Interviewer: What is the target?

Designer: A YbjN domain-containing protein from Branchiibius. The site spans two helical stretches, a short strand and nearby loops. All structures and binding outcomes here are computed, not measured.

Interviewer: The target sequence is: MTDPTSLPNFAQAGPPQSPAAPPSGGGTLREKALAALAADNIPAQVDDDGDIVYSLQEQQLLVRCVDSEPGLALLRIFGQWQITEDLPTEPAKRLNAANDVNLAINFVKLGIAGDNLVVAGDHLVGPYDDVSELIKGTSGMLLQAVQAWHQAVTGAGPHVAEATPEQLQASADAFAEQARAAQEGGEFA

The starting minibinder, with 64 residues and three helices, is: PSKDEIFEYRVRRMLSFYNIPSREGTEVLFNVFKKLWLEMKDSVSIDQLLEAIRSFLNSLFGLN

Here is the predicted structure of the unmutated complex.
């Protein structure tokens, strides 16, 4: 199975800085995040910093939960990748690629820390959010962002879908018809 | 909050994970999903329909 990022990945706590909140924060949110991963059959463990470490598509990712104030819960989903020596070493190339991806992809941010690519997505968690969907959606975006960065830094440029509203309408209408047919056939899971 | 309101909120959150080129495009998708939920809600759960929607969006935007 091909590594979707093409970069070595590691989950050891690097210098991703949380707010001043202590590592022991995020009790209730952390419990929800662990339960969500367990319900999706994703093995997870809590590291020494209190972060949840899990794997998706053979990449180790982390969830940091911050419940520093009542009603304010922050869910940070992040990962770190080593920028290998076969990639451009020039800081401007690395940073321009990160800037291009940051401009092209919403919701996550990329940063260069020494020879590491760090990607993170933060959410304020509301009462109607499904933590499982936040983790899964953001995880996919993190991996996409790393892949896009790799393509950009190697000269391929980042690529995102450029569908018009009319094309989106047609695609969504086709999906809706398929869903209706599946439900009527008793095959909707 | 009603199931309809919960579905709409969760779809909005799900759509925020994708690089949809315009707000108009986002509203197009949202309105189709909202209409589909209203048609199917007596037969499927919120979670069942959202999982199908997520699979569709991943395929549409190349995030498989």
């Amino acid at each position: 199975m091909t590594d979707p990022t093409s970069l070595p990945n590691f989950a050891q706590a690097g210098p991703p800085q949380s707010p001043a909140a202590p590592p022991s924060g995020g009790g209730t949110l952390r419990e929800k995040a662990l339960a969500a991963l367990a319900a999706d059959n994703i093995p997870a463990q809590v590291d020494d910093d209190g972060d949840i470490v899990y794997s998706l598509q053979e990449q180790q990712l982390l969830v940091r939960c911050v419940d520093s104030e009542p009603g304010l819960a922050l869910l940070r989903i992040f990962g770190q990748w080593q920028i290998t020596e076969d990639l451009p070493t020039e800081p401007a190339k690395r940073l321009n690629a990160a800037n291009d991806v940051n401009l092209a992809i919403n919701f996550v941010k990329l940063g260069i820390a020494g020879d590491n690519l760090v990607v993170a997505g933060d959410h304020l968690v509301g009462p109607y959010d499904d933590v499982s969907e936040l983790i899964k959606g953001t995880s996919g975006m993190l991996l996409q962002a790393v892949q896009a960065w790799h393509q950009a830094v190697t000269g391929a440029g980042p690529h995102v879908a450029e569908a018009t509203p009319e094309q989106l309408q047609a695609s969504a209408d086709a999906f809706a018809e398929q869903a209706r047919a599946a439900q009527e056939g008793g095959e909707f899971a | 909050p009603s199931k309809d309101e919960i579905f709409e909120y969760r779809v909005r959150r799900m759509l925020s994970f994708y690089n949809i080129p315009s707000r108009e495009g986002t509203e197009v998708l949202f309105n189709v999903f909202k209409k589909l939920w209203l048609e199917m809600k007596d037969s499927v759960s919120i979670d069942q329909l959202l999982e199908a929607i997520r699979s569709f969006l991943n395929s549409l935007f190349g995030l498989n």

What does Y18W/M40Y do?

Designer: Binder Tyr18 grazes target Asn106, and binder Met40 rests against target Ala179, Gln183 and Phe188; residues numbered above 64 are always the target's. The pair ranks lower, so the start remains the incumbent, the best design so far. Trp18 finds no steady partner, while Tyr40 hydrogen-bonds to Glu184 but leaves Ala179 and Phe188, possibly a poor trade.

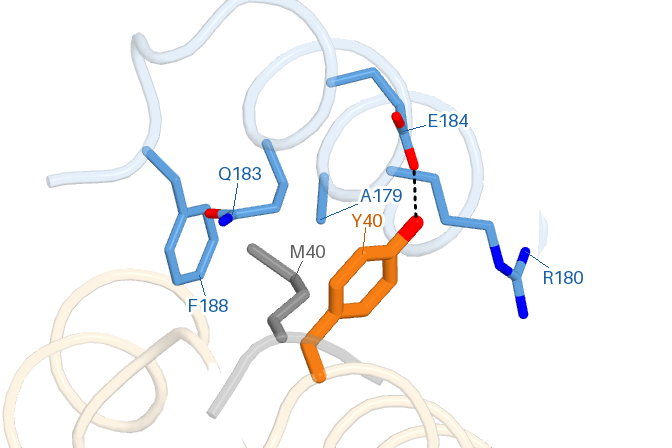
M40Y, with the old side chain gray, the new one orange, and target residues including Ala179, Glu184 and Phe188 blue. Here and below, any dashes link polar atoms that lie close in one sampled model; the text counts only contacts that most of the models share.

Interviewer: And A52E/R54F?

Designer: In the third helix, Ala52 touches Phe175 and Phe188, and Arg54 forms a salt bridge with Glu133. This step comes out ahead in the prediction and becomes the incumbent. Glu52 keeps both aromatic partners, and Phe54 lies against Lys136 and Gly137. A ring may suit the surface a glycine leaves open, though neither edit is isolated.

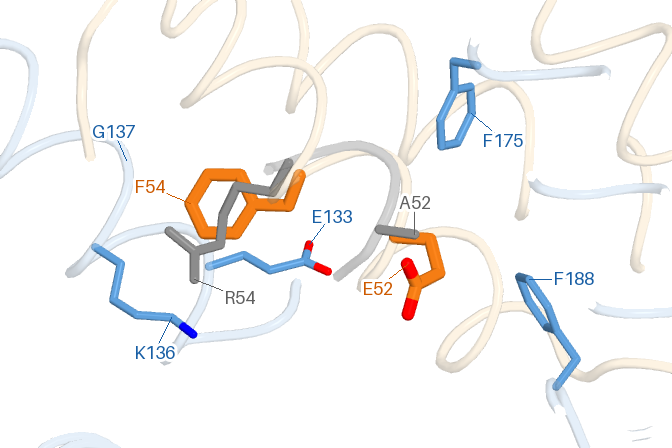
A52E/R54F with target Glu133, Lys136, Gly137, Phe175 and Phe188.

Interviewer: What about G25D/L60K?

Designer: Gly25, in the second helix, skims Pro165 and Leu168; Leu60, in the third, skims Leu168 and Ser171. The design ranks far lower. Asp25 meets Leu168, and Lys60 hydrogen-bonds to Ser171. Charges beside this nonpolar patch probably shed water without enough compensation.

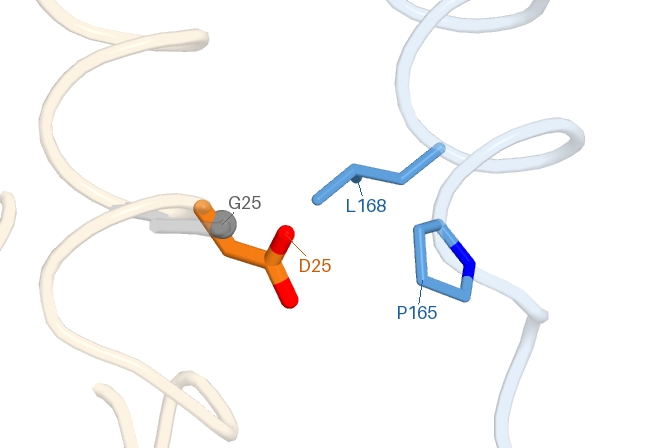
G25D with target Pro165 and Leu168.

Interviewer: How does L29F fare?

Designer: Leu29, in the second helix, only brushes Leu168 and Ala172. The ranking is about level, so the incumbent stays. Phe29 contacts both more fully, but added contact brings no evident benefit.

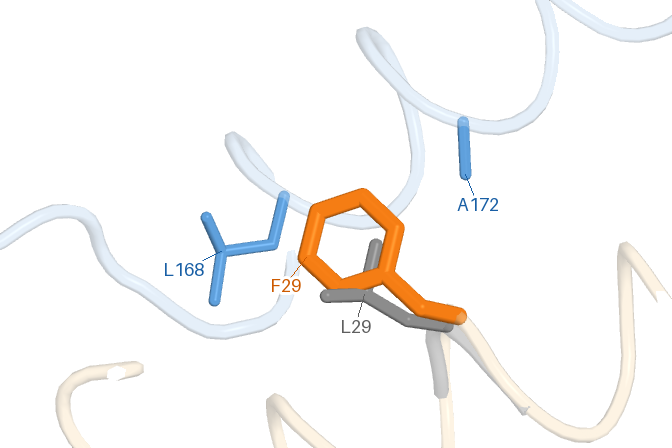
L29F beside target Leu168 and Ala172.

Interviewer: And F17W/L50Y?

Designer: Phe17, in the first helix, sits among His123, Glu133, Leu134, Gly137 and Met141, while Leu50 hardly reaches Glu133. The pair is predicted to bind more weakly. Trp17 exchanges that whole pocket for Phe107, and Tyr50 has no lasting contact. The first helix also loses contacts with Tyr128, suggesting that the larger ring shifts it.

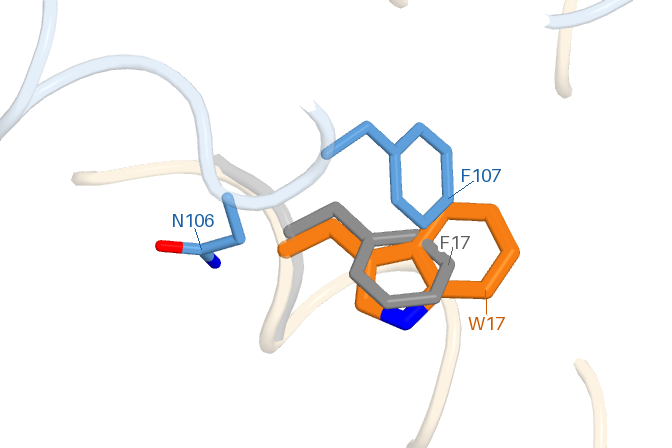
F17W near target Asn106 and Phe107, with the old binder laid onto the new pose.

Interviewer: What happens with F33M/F56N?

Designer: Binder Phe33 and Phe56 both lean on Phe175, and Phe56 also covers Ser171 and Ala172. This comes out far behind in the prediction. Met33 makes no steady contact, and Asn56 retains only Phe175. Dismantling an aromatic cluster is the likely cost, though each edit's share is unknown.

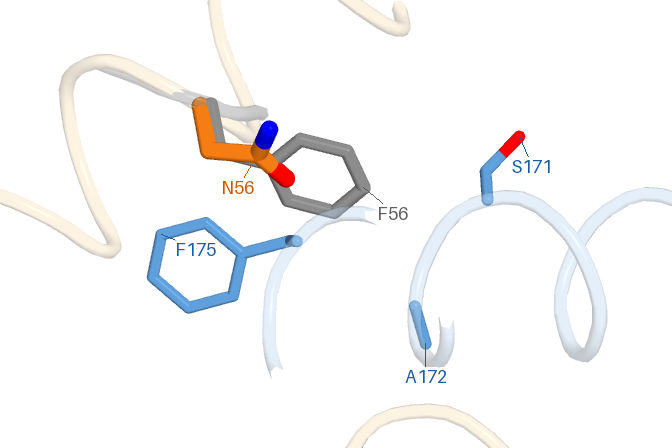
F56N with target Ser171, Ala172 and Phe175.

Interviewer: And L36V/L60F?

Designer: Leu36, in the second helix, spans Phe175, Ala176, Ala179 and Arg180; Leu60 has only its glancing contacts. The step ranks lower. Val36 reaches just Ala176, while Phe60 engages Ala163, Leu168 and Ser171. Those gains may not repay the shorter side chain at 36.

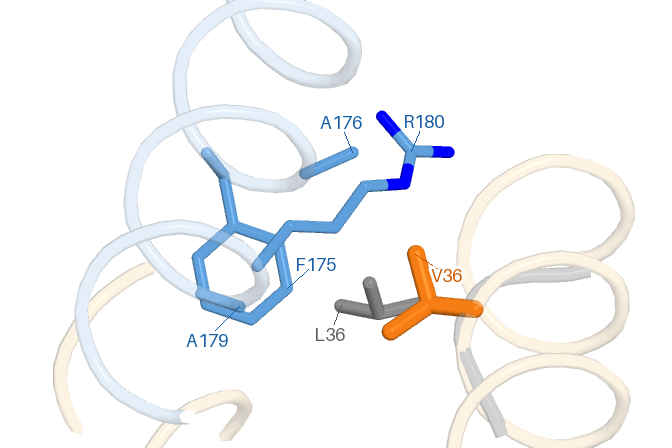
L36V with target Phe175, Ala176, Ala179 and Arg180.

Interviewer: What does G25V/L63S do?

Designer: Gly25 lies at the edge of Pro165 and Leu168, and Leu63, in the binder's tail, touches Gln144. The result is predicted to bind much more weakly. Val25 presses against Pro165 and Leu168, binder Val28 loses Leu168, and Ser63 scarcely reaches the target. Crowding at 25, lost packing at 63, or both could be responsible.

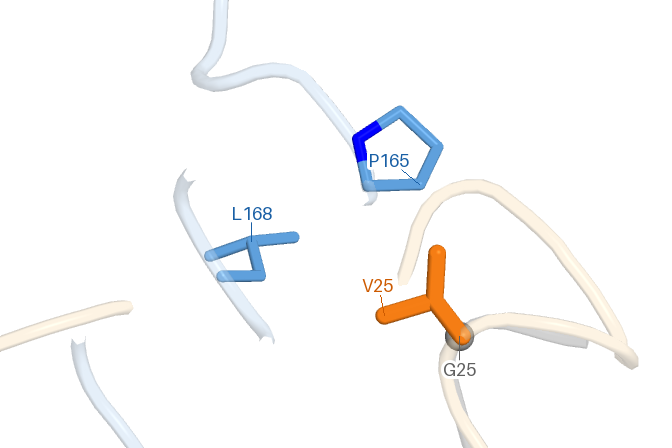
G25V beside target Pro165 and Leu168.

Interviewer: And F17Q alone?

Designer: Phe17 occupies the pocket around Leu134 and Gly137. The edit ranks lower. Gln17 keeps Gly137 and Met141 but loses His123, Glu133 and Leu134. A flexible polar amide probably fills this largely nonpolar space less well than a ring.

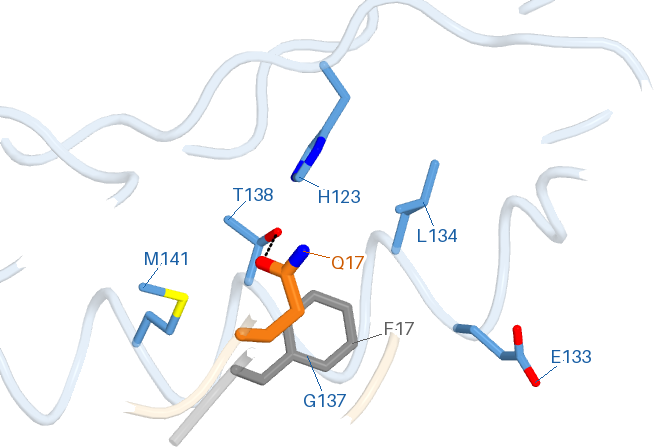
F17Q among target His123, Glu133, Leu134, Gly137 and Met141.

Interviewer: How about L36F/L49Q?

Designer: Leu36 lies along the target helix from Phe175 to Arg180, and Leu49, in the third binder helix, touches Phe188. The pair falls far behind in the prediction. Phe36 loses Phe175, Gln49 has no stable partner, and binder Met40 loses Phe188. Poorer cover for both target rings is a plausible cause.

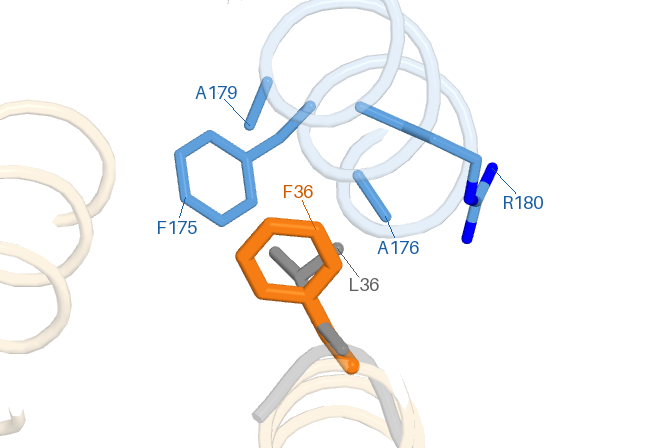
L36F with target Phe175, Ala176, Ala179 and Arg180.

Interviewer: And P21S/Q48K?

Designer: Pro21, in a binder loop, touches Ala163; Gln48, in the third helix, grazes Phe188 and Ala189. This ranks higher, and both edits join the incumbent. Ser21 contacts Glu162, and Lys48 lies against Phe188. Lysine's long carbon chain may suit that ring, or serine may let the loop settle; this step cannot separate them.

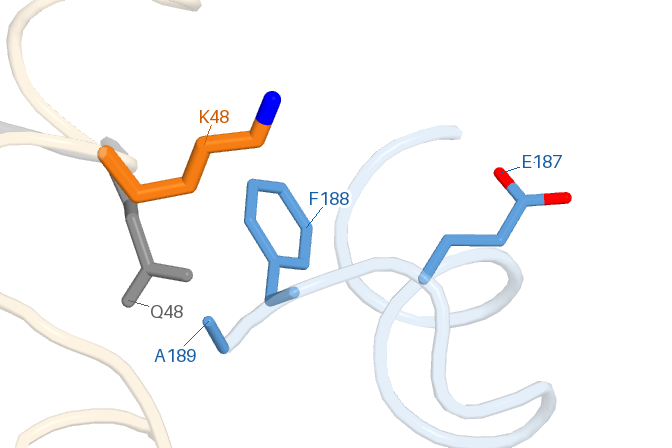
Q48K with target Glu187, Phe188 and Ala189.

Interviewer: What about V28I?

Designer: Val28, in the second helix, contacts Leu168 and Gln169. The prediction is essentially unchanged, so valine stays. Ile28 keeps Gln169 and swaps Leu168 for Pro165, apparently an even exchange.

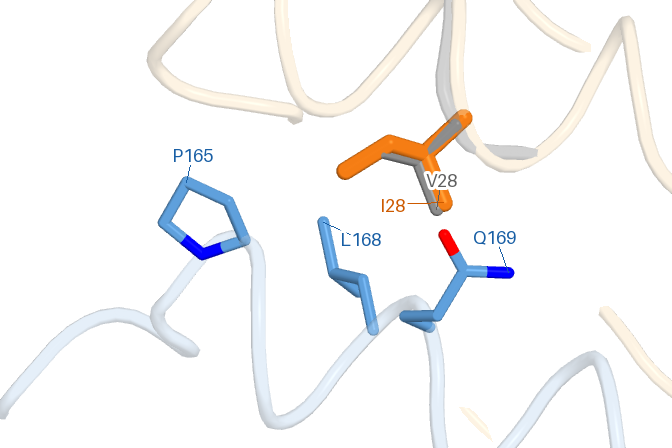
V28I near target Pro165, Leu168 and Gln169.

Interviewer: And L63R?

Designer: Leu63 now touches Gly140, Met141 and Gln144, and its backbone hydrogen-bonds to target Gln57. The variant is predicted to bind more tightly and becomes the incumbent. Arg63 gives up that backbone bond but keeps Gly140 and Met141 and hydrogen-bonds to Gln144. Its long stem probably preserves the packing while its polar tip suits the amide.

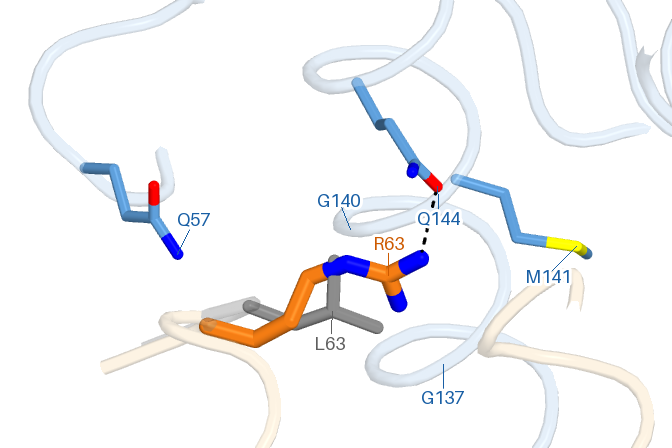
L63R with target Gln57, Gly140, Met141 and Gln144.

Interviewer: What does K48Q/R63F do?

Designer: Lys48 rests on Phe188, while Arg63 engages Gly140, Met141 and Gln144. The pair ranks far lower. Gln48 still touches Phe188. Phe63 regains the backbone bond to target Gln57 but loses Met141 and the hydrogen bond to Gln144. That polar contact may matter, as may removing two positive charges near an acidic target.

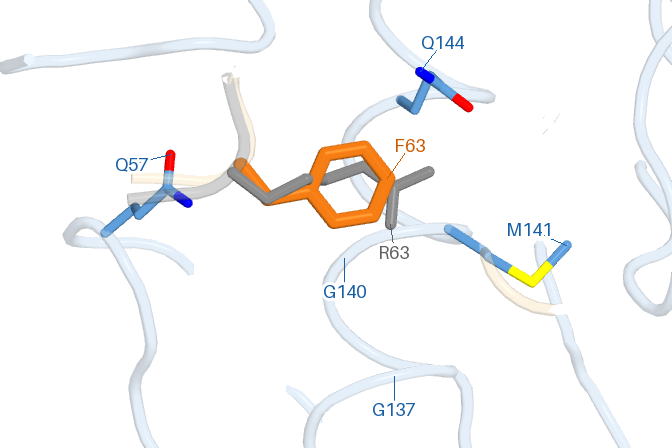
R63F with target Gln57, Gly140, Met141 and Gln144.

Interviewer: And M14Y/E52Q?

Designer: Met14, in the first helix, just brushes Glu133, and Glu52 contacts Phe175 and Phe188. This comes out far behind in the prediction. Tyr14 meets Glu133 and Gln52 keeps both rings, although binder Phe17 loses Glu133 and Phe54 loses Lys136. These contacts do not clearly explain so large a drop.

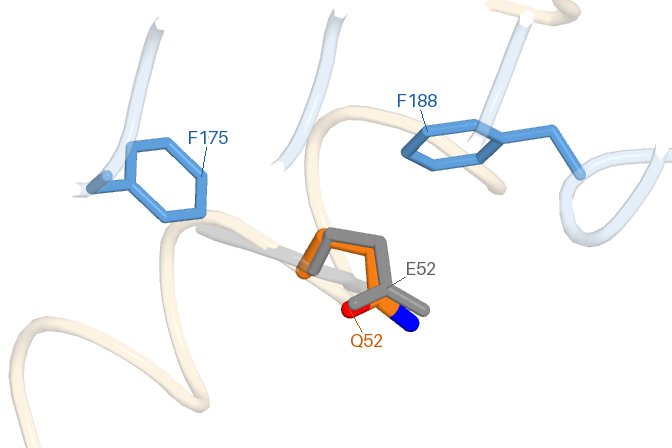
E52Q beside target Phe175 and Phe188.

Interviewer: How does G25A fare?

Designer: Gly25 makes only faint contact with Pro165 and Leu168. The edit ranks about the same, and glycine stays. Ala25 touches them just as lightly, so there seems to be room for a methyl group but no reward for it.

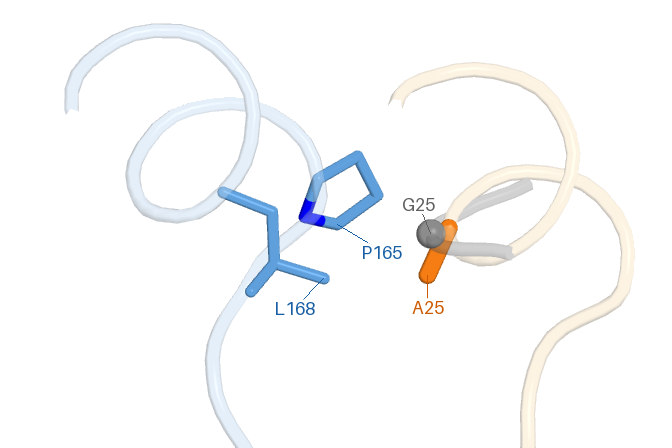
G25A with target Pro165 and Leu168.

Interviewer: Which design is best overall?

Designer: The one carrying P21S/Q48K/A52E/R54F/L63R. It ranks far higher than the start, and its interface is predicted with confidence. Its sequence is: PSKDEIFEYRVRRMLSFYNISSREGTEVLFNVFKKLWLEMKDSVSIDKLLEEIFSFLNSLFGRN

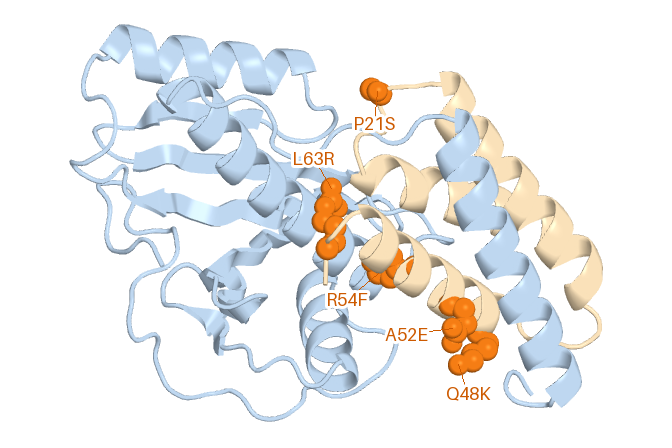
The whole final complex, with the target pale blue, the binder pale orange and side chains that differ from the start as orange spheres.

Interviewer: What does this target want from a binder?

Designer: The predictions favor two nonpolar anchors. Binder Phe17 fills the pocket at target Leu134, Gly137 and Met141, with Phe54 nearby over Lys136 and Gly137. Binder Phe33, Leu36, Ile53 and Phe56 surround target Phe175, and Met40, Val44, Lys48 and Glu52 extend that cover to Phe188.

Around the anchors, they favor polar partners. Binder Arg63 both packs and hydrogen-bonds to Gln144, the only gain traced to a single edit, and Ser21 hydrogen-bonds to Glu162 in the final model. Binder Arg10 and Arg13 pair with the acidic patch of Asp129, Asp130 and Glu133, and Glu39 with Arg180, though no step tests those bridges.

They disfavor glutamine at binder position 17. On the less certain evidence of paired edits, they also disfavor tryptophan there, removing the rings at 33 and 56, resizing Leu36, and going beyond alanine at 25. Extra bulk at 28 or 29 earns nothing: fit appears to matter more than added contact.